The starting design was an antibody Fv modelled against a mostly helical surface of an antitoxin VbhA domain-containing protein from Planctomycetota. All structures and binding changes here came from computational prediction, and none was measured.

Target: MSATATPSVLDRMLDPVRDCLTPEVARRILALRADPVTQAKLDEYAEKNAGGTITPAELDEYDAMVQAGNMIAVLQAKARAVVGR

Starting design: VH: QVQLVQSGGEVKKPGASVKVSCKASGYTRSLNNISWVRQAPGQGLEWMGWIHPFNGETKYAQKVQGRVSMTIDTHTSTANMELRSLRSDDTAVYYCAKAAPYWSSEGFYYGLVVWGQGTTVTVSS VL: DVVMTQSPLSLPVTLGQPASISCRSSQSLLDSDGNNFLSWFQQRPGQSPRRLIYKASNRASGVPDRFSGSGSGTDFTLKISRVEAEDVGVYYCMQLFQFPATFGGGTKVEIK

Co-folded model of the target and the binder:
């Protein structure tokens, strides 16, 4: 946890997802893998952002992709809790 | 282009604390996935830790575990690193670095894409 | 921790000649998708580090094409095809595949 010792609001909002997951669905969530095309786009946008050539529209898409990835990581953490019981 | 601007250098006595701030400016929507790296005079780079944006976890290098706190203030887009109980061997330039996420089948990994200008912290009696 | 070993520690080079820097990791940095999570950084005197190469072989934005990275698993190489005066500095490899992130000891490139 951060020095604030508080989980993100998004993490708390997603905590109830554990009750919606069967072990079978949880295992499928854990098996989600990076799509190479999506990862290549993330790499491209990261480079454009660092280099100062990213457009406002690209930055919006980049931020959305980053947030989606972070959300999937949280869902996988919830799925791990389901299968470990 | 995104820039990370750090607070000014500091001189501290052993046993004191220091807080280094790191603020994002330019084309950035959020200040997340910040790592801290330090470099003692004439030495190489040493990773100190990072803060994970969604699960709220911080991870610290063993050498500074128990003495360091890292936070992100999303309202001000500012990351802070506090190092307590300073010793002379904490004298170093401290960098913040913004990571880009890499989603892999083995998990999430982060590259250090953009670095701040560095903050010199000198610990002397 | 994953130990990153660079060689050489010091690399005097003649302008216009190639340079090669080696980095070896104590554990594989290759994921099951075929990506190597190894970065190269350049630190010019008095400056913060600058990323040159990510994922072993991809040049970062704004990095001249005379810089190239190669290697896989545990053995990686950074090459400068024709060294210029502005290339003086210390070069670091870094792994970001396993916690904690770790850096190589650095290779100091100088013009002789």
């Amino acid at each position: 946890m951060s020095a604030t010792a508080t989980p993100s609001v998004l993490d708390r909002m997603l905590d109830p997802v554990r009750d919606c997951l069967t072990p079978e669905v949880a295992r499928r969530i854990l098996a989600l893998r990076a799509d190479p095309v999506t990862q290549a786009k993330l790499d491209e946008y990261a480079e454009k952002n660092a280099g100062g050539t990213i457009t406002p529209a690209e930055l919006d898409e980049y931020d959305a992709m980053v947030q989606a990835g972070n959300m999937i990581a949280v869902l996988q953490a919830k799925a791990r809790a389901v299968v470990g019981r | 282009q995104v820039q990370l601007v750090q607070s000014g250098g500091e001189v501290k006595k052993p046993g004191a604390s220091v807080k280094v701030s790191c603020k994002a400016s330019g084309y950035t929507r959020s200040l997340n996935n910040i790592s801290w790296v330090r470099q003692a005079p004439g030495q190489g780079l040493e990773w100190m830790g990072w803060i994970h944006p969604f699960n709220g976890e911080t991870k610290y290098a063993q050498k500074v575990q128990g003495r360091v706190s890292m936070t992100i203030d999303t309202h001000t887009s500012t990351a802070n690193m506090e190092l307590r109980s300073l010793r002379s061997d904490d004298t170093a330039v401290y960098y913040c670095a913004k990571a880009a996420p890499y989603w892999s089948s083995e998990g999430f990994y982060y590259g250090l894409v953009v670095w701040g200008q560095g903050t010199t912290v000198t610990v002397s009696s | 921790d994953v130990v990153m070993t660079q060689s050489p520690l010091s690399l005097p080079v003649t302008l216009g000649q190639p340079a090669s820097i080696s980095c070896r990791s104590s554990q594989s940095l290759l994921d099951s998708d075929g990506n190597n999570f190894l970065s190269w950084f350049q630190q010019r005197p008095g400056q913060s580090p600058r990323r040159l190469i990510y994922k072993a072989s991809n040049r970062a934005s704004g990095v001249p094409d005379r810089f190239s990275g190669s290697g896989s698993g545990t053995d990686f190489t950074l090459k400068i095809s024709r060294v210029e005066a502005e290339d003086v500095g210390v070069y670091y490899c870094m792994q970001l595949f396993q916690f904690p992130a770790t850096f190589g000891g650095g290779t100091k490139v100088e013009i002789k």

Binder residues are marked HC (heavy chain) or LC (light chain), unmarked residues are the target's, and numbering is sequential along each chain. In CDR-H3, HC Tyr102 lay against Gln39, HC Trp103 against Arg33, Ala34 and Ile72, and HC Phe108 against Gly69. HC Phe54 in CDR-H2 covered Leu10, Asn70 and Val74, while HC Arg29 in CDR-H1 formed salt bridges with Asp60 and Asp63. The light chain faced another acidic pair, Asp43 and Glu47. This design was the initial reference.

The first design changed HC phenylalanine 108 to leucine and LC alanine 60 to valine, and was disfavored by the calculation. The ring had rested on Gly69, and the alanine, in CDR-L2, had grazed Glu47. The mutant could not be placed reliably on the target, so the design did not show which mutation was responsible.

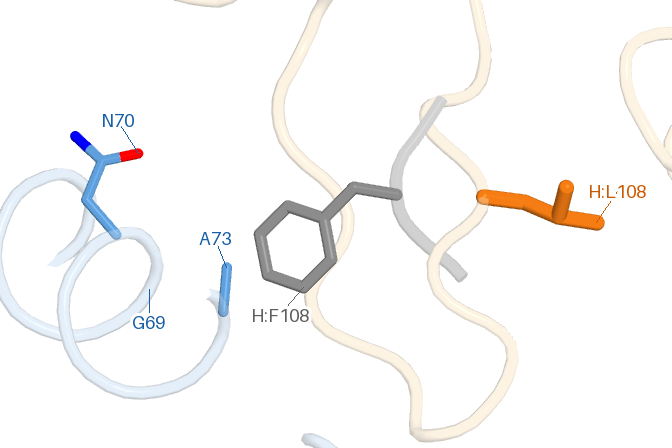
HC phenylalanine 108 to leucine, with the old side chain gray, the new one orange, and target Gly69, Asn70 and Ala73 blue. Dashes in these pictures mark polar contacts in a single prediction; the description keeps to bonds found in a majority of the models.

Changing HC isoleucine 51 to alanine and HC glycine 56 to leucine, both in CDR-H2, left predicted binding about the same. HC position 51 had no stable target contact either way, and HC Leu56 only brushed Asp11. The binder shifted, and HC Phe54 lost a backbone hydrogen bond to Ser8.

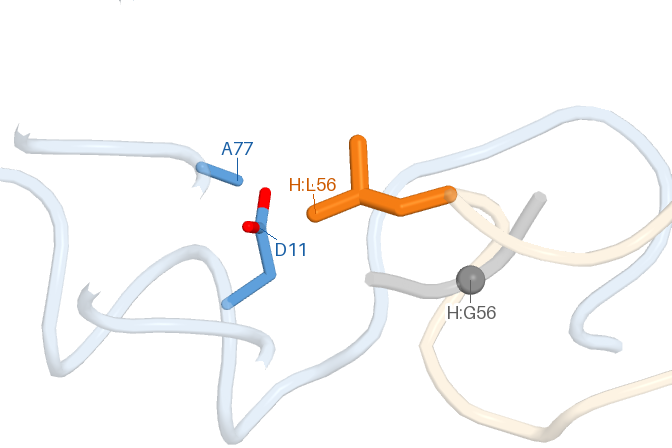
HC glycine 56 to leucine near target Asp11 and Ala77, with the old binder laid onto the new pose.

HC tyrosine 102 to histidine gave a predicted gain. The histidine still lay against Gln39 and added a hydrogen bond to it, which suggested that a smaller ring with polar nitrogens suited the glutamine better. HC Ser30 also gained contacts with Asp63 and Val66, and HC Trp103 a backbone hydrogen bond with Ala34, although HC Arg29 lost its bridge to Asp63 and HC Val114 left Ala50. This design became the reference.

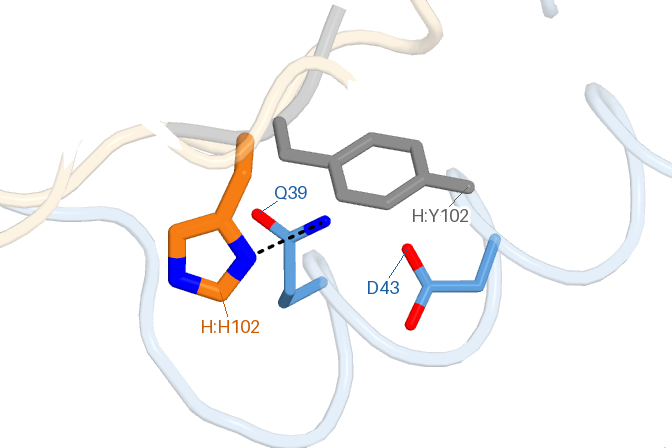
HC tyrosine 102 to histidine beside target Gln39 and Asp43.

With HC leucine 31 to serine and HC valine 113 to isoleucine, the design was expected to be a stronger binder. HC position 31, in CDR-H1, only skimmed Asn70 before and after. In CDR-H3, the valine had hardly reached Ala50, whereas the longer isoleucine settled against Ala46, Glu47 and Ala50. HC Val114 also regained Ala50, while HC Ser30 lost its hydrogen bond to Asp63. Better coverage of the alanine patch was a plausible cause, though neither mutation was tested alone. Both were carried forward.

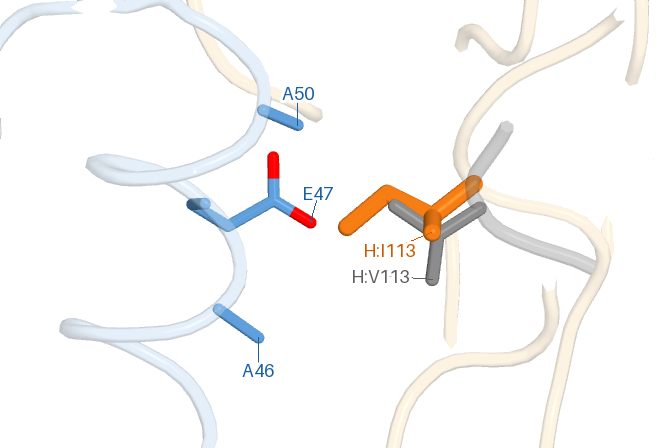
HC valine 113 to isoleucine with target Ala46, Glu47 and Ala50.

For HC glycine 56 to leucine with LC lysine 55 to asparagine, the predicted effect was negative. The leucine found Ala5 and Pro7, but the neutral asparagine in CDR-L2 gave up the lysine's salt bridge to Asp43, and HC Pro101 came off Tyr62. Since an earlier design had tolerated the leucine, the missing charge pair was the likelier cause.

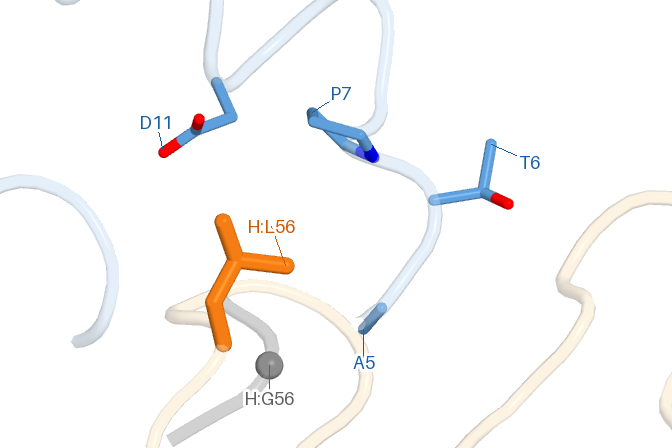
HC glycine 56 to leucine near target Ala5, Thr6, Pro7 and Asp11, with the old binder laid onto the new pose.

LC alanine 60 to lysine produced a large predicted loss. The alanine had sat at the edge of Glu47, where a positive charge might seem welcome, yet the lysine design had no dependable placement on the target. There may have been too little room for a long side chain.

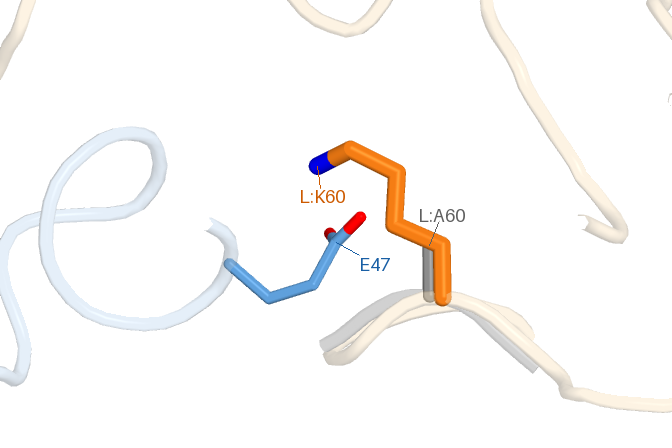
LC alanine 60 to lysine beside target Glu47.

LC alanine 60 to valine, now on its own, was strongly disfavored. Even this modest, uncharged enlargement next to Glu47 left the binding arrangement uncertain, pointing to size or shape more than charge. It also suggested that the valine could have accounted for the first design's loss.

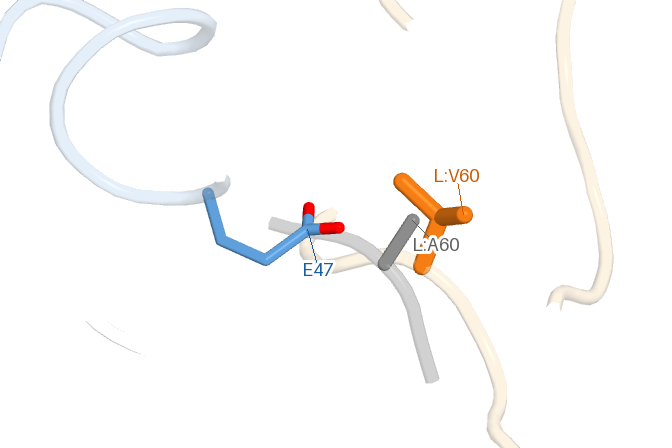
LC alanine 60 to valine beside target Glu47.

The calculation was essentially indifferent to HC tyrosine 109 to glutamine. This CDR-H3 tyrosine had only glanced off Asn70, and the glutamine made no lasting contact, so the ring apparently contributed little. The reference was unchanged.

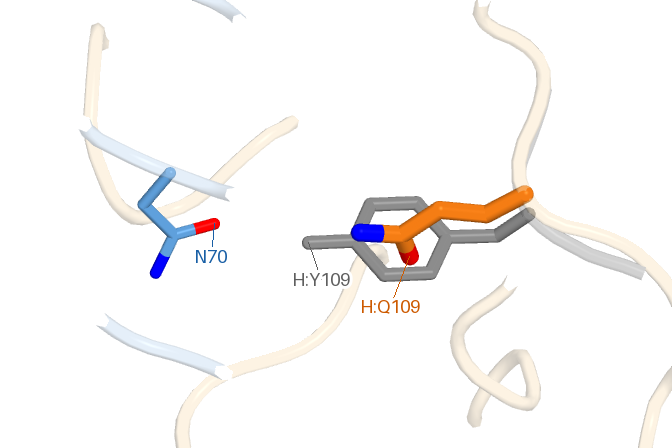
HC tyrosine 109 to glutamine near target Asn70.

Combining LC tyrosine 54 to isoleucine with LC alanine 60 to glutamine was expected to hurt badly. The framework tyrosine had spread across Asp43 and Glu47, and the isoleucine held neither. The glutamine still brushed Glu47, while HC Phe54 lost Val74 and HC Ile113 lost Glu47. Removing the broad ring may have mattered, but replacing LC Ala60 had already been costly by itself.

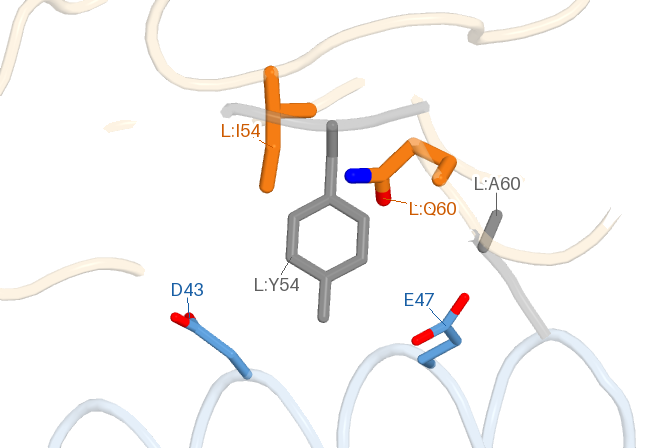
LC tyrosine 54 to isoleucine and LC alanine 60 to glutamine, with target Asp43 and Glu47.

HC threonine 28 to aspartate with HC tyrosine 109 to lysine brought a predicted loss. The CDR-H1 threonine had hydrogen-bonded to Asp63, whereas the aspartate, perhaps repelled by that like charge, merely grazed Asn49. The lysine found no stable partner. HC Phe108 gained contact with Gly69, but HC Pro101 left Tyr62 and HC Ile113 left Ala46 and Glu47.

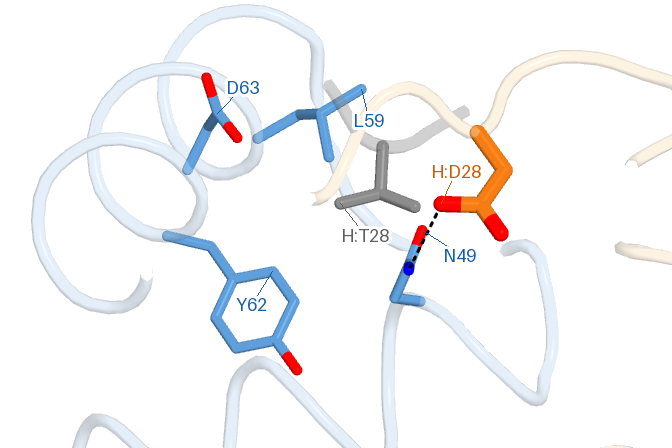
HC threonine 28 to aspartate among target Asn49, Leu59, Tyr62 and Asp63.

A design carrying HC arginine 29 to serine, HC asparagine 55 to aspartate and LC serine 61 to valine was expected to be a weaker binder. The arginine, which bridged to both Asp60 and Asp63 in this reference, gave way to a hydrogen bond with Asp63. HC Asp55 reached Ser8, and LC Val61 kept the backbone hydrogen bond to Glu47 but no longer nestled against it. Losing a positive charge beside the acids was a reasonable explanation, though not an isolated one.

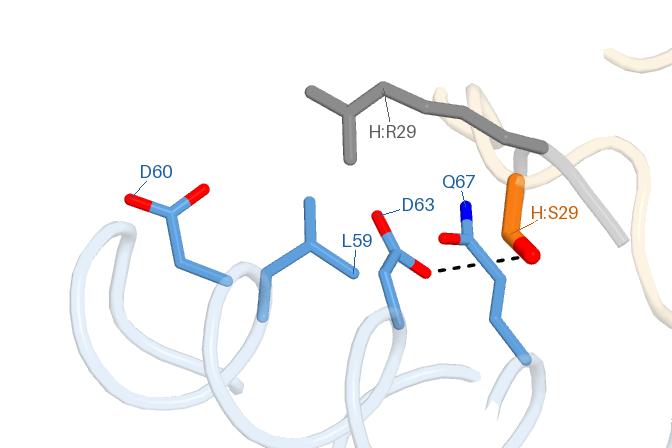
HC arginine 29 to serine with target Leu59, Asp60, Asp63 and Gln67.

LC alanine 60 to proline had a strongly negative predicted effect. As with lysine and valine at this spot beside Glu47, no trustworthy arrangement of the complex emerged. Proline adds bulk and restricts the backbone, and either could have disturbed CDR-L2.

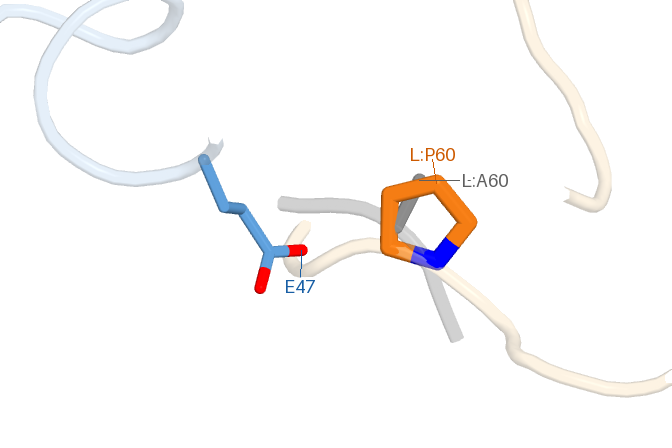
LC alanine 60 to proline beside target Glu47.

HC serine 30 to histidine with LC serine 61 to asparagine came out about even in the calculation. The histidine kept Val66 and extended to Asp63, and the asparagine preserved both the backbone hydrogen bond and the packing with Glu47. LC Asp33, however, lost its packing against Arg33. Neither mutation was kept.

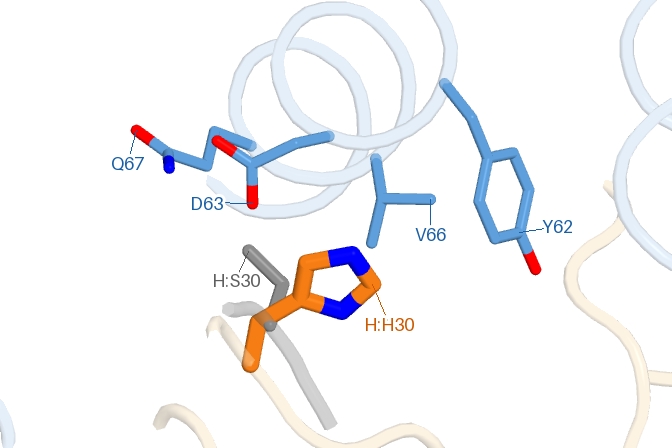
HC serine 30 to histidine among target Tyr62, Asp63, Val66 and Gln67.

Together, HC asparagine 32 to threonine, HC phenylalanine 108 to leucine and LC phenylalanine 97 to leucine made little predicted difference. HC position 32 lost only faint contacts with Tyr62 and Val66, and HC Ser30 recovered its hydrogen bond to Asp63. Neither phenylalanine engaged the target steadily in this reference, and nor did the leucines. The reference stood.

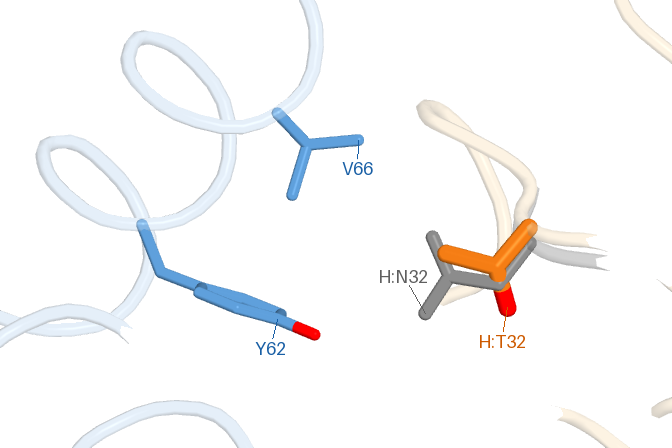
HC asparagine 32 to threonine near target Tyr62 and Val66.

The combination of HC histidine 52 to phenylalanine, HC glutamate 106 to leucine and LC leucine 96 to isoleucine was favored by the calculation. In CDR-H2, the phenylalanine lay against Asn70, which the histidine had scarcely reached, although elsewhere HC Ile113 lost Glu47. The other mutations, in CDR-H3 and CDR-L3, had no stable target contact before or after. The larger, less polar ring was the most direct explanation, but indirect effects remained possible. All three entered the reference.

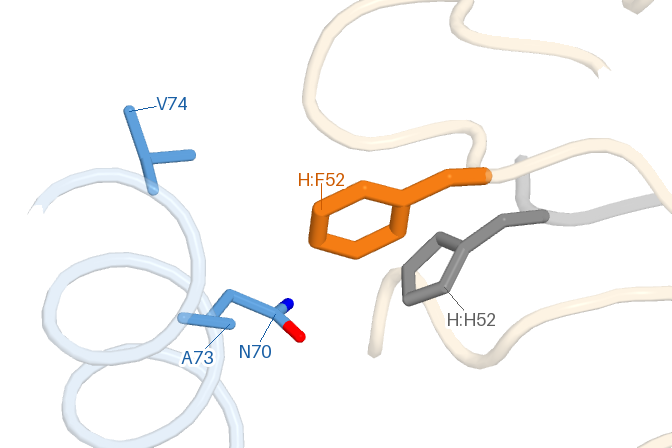
HC histidine 52 to phenylalanine with target Asn70, Ala73 and Val74.

HC tryptophan 103 to leucine with LC phenylalanine 99 to leucine was expected to help. The tryptophan had contacted Ala34, Gly69 and Ile72, with a backbone hydrogen bond to Gln39. Its replacement kept Ile72 and otherwise lay against Leu32 and Arg33, perhaps because a compact aliphatic group fitted that partly hydrophobic site better. HC Arg29 lost its bridge to Asp60. LC position 99, in CDR-L3, made no steady contact, but its share could not be separated. This design became the reference.

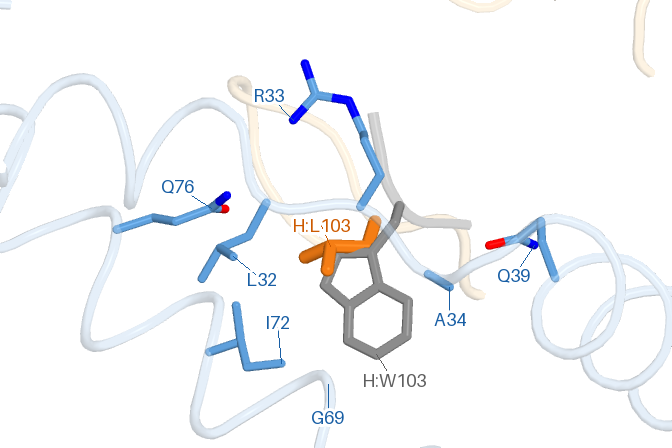
HC tryptophan 103 to leucine among target Leu32, Arg33, Ala34, Gln39, Gly69 and Ile72.

HC phenylalanine 108 to leucine, made alone on that reference, gave a large predicted loss. Here the ring had spanned Leu42, Val66 and Gly69, and the leucine held none of them. HC Pro101 gained Val66 but lost its backbone hydrogen bond to Gln39, HC Leu103 left Leu32, and HC Gln1 left Gly52. The same mutation had been tolerated, alongside others, when the ring was not engaged, so its cost appeared to depend on the surrounding loop.

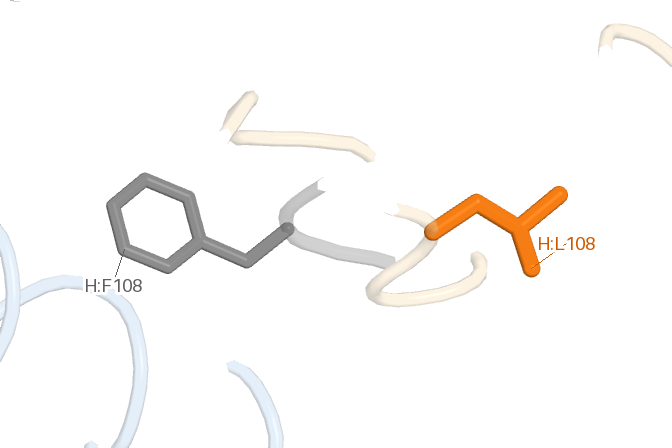
HC phenylalanine 108 to leucine, with the old binder laid onto the new pose and no target residue close enough to draw.

The best design was therefore the one that introduced HC Leu103 and LC Leu99, on top of HC Ser31, HC Phe52, HC His102, HC Leu106, HC Ile113 and LC Ile96. It was expected to be a much stronger binder than the start, although its interface was predicted with only moderate confidence.

Final design: VH: QVQLVQSGGEVKKPGASVKVSCKASGYTRSSNNISWVRQAPGQGLEWMGWIFPFNGETKYAQKVQGRVSMTIDTHTSTANMELRSLRSDDTAVYYCAKAAPHLSSLGFYYGLIVWGQGTTVTVSS VL: DVVMTQSPLSLPVTLGQPASISCRSSQSLLDSDGNNFLSWFQQRPGQSPRRLIYKASNRASGVPDRFSGSGSGTDFTLKISRVEAEDVGVYYCMQIFQLPATFGGGTKVEIK

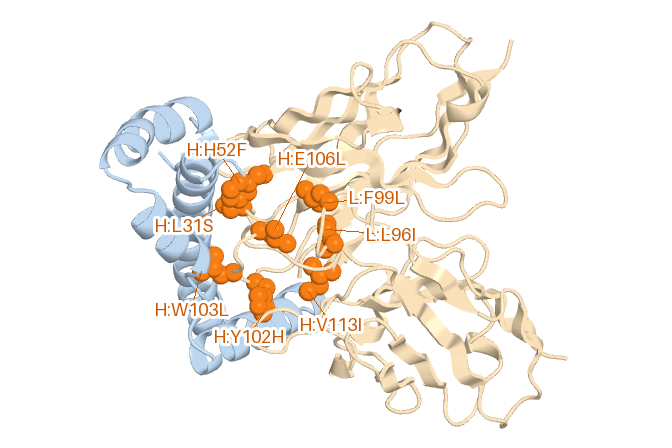
The whole final complex, with the target pale blue, the binder pale orange and the side chains that differ from the start as orange spheres.

Overall, the predictions favored a binder that laid fitted hydrophobic side chains along the target's helices. In CDR-H3, that meant HC Phe108 over Leu42, Val66 and Gly69, HC Leu103 at Leu32 and Ile72, and HC Ile113 across Ala46 and Ala50, with polar HC His102 hydrogen-bonding to Gln39. In CDR-H2, it meant aromatic HC Phe52 and HC Phe54 around Asn70. Single mutations supported HC His102 and HC Phe108, whereas HC Phe52, HC Leu103 and HC Ile113 arrived with other changes, and HC Phe54 was never varied.

At the acidic patches, the favored designs kept positive or hydrogen-bonding partners: LC Lys55 for Asp43, LC Arg51 and a backbone hydrogen bond from LC position 61 for Glu47, and HC Thr28 and HC Arg29 near Asp63. They also kept the ring of LC Tyr54 against Glu47. Designs that removed those charges or that ring, or put an acid at HC position 28, were disfavored, though each carried other mutations. The clearest changes to avoid were shrinking HC Phe108 once it was engaged and replacing LC Ala60 with anything bulkier, despite how little that alanine touched the target.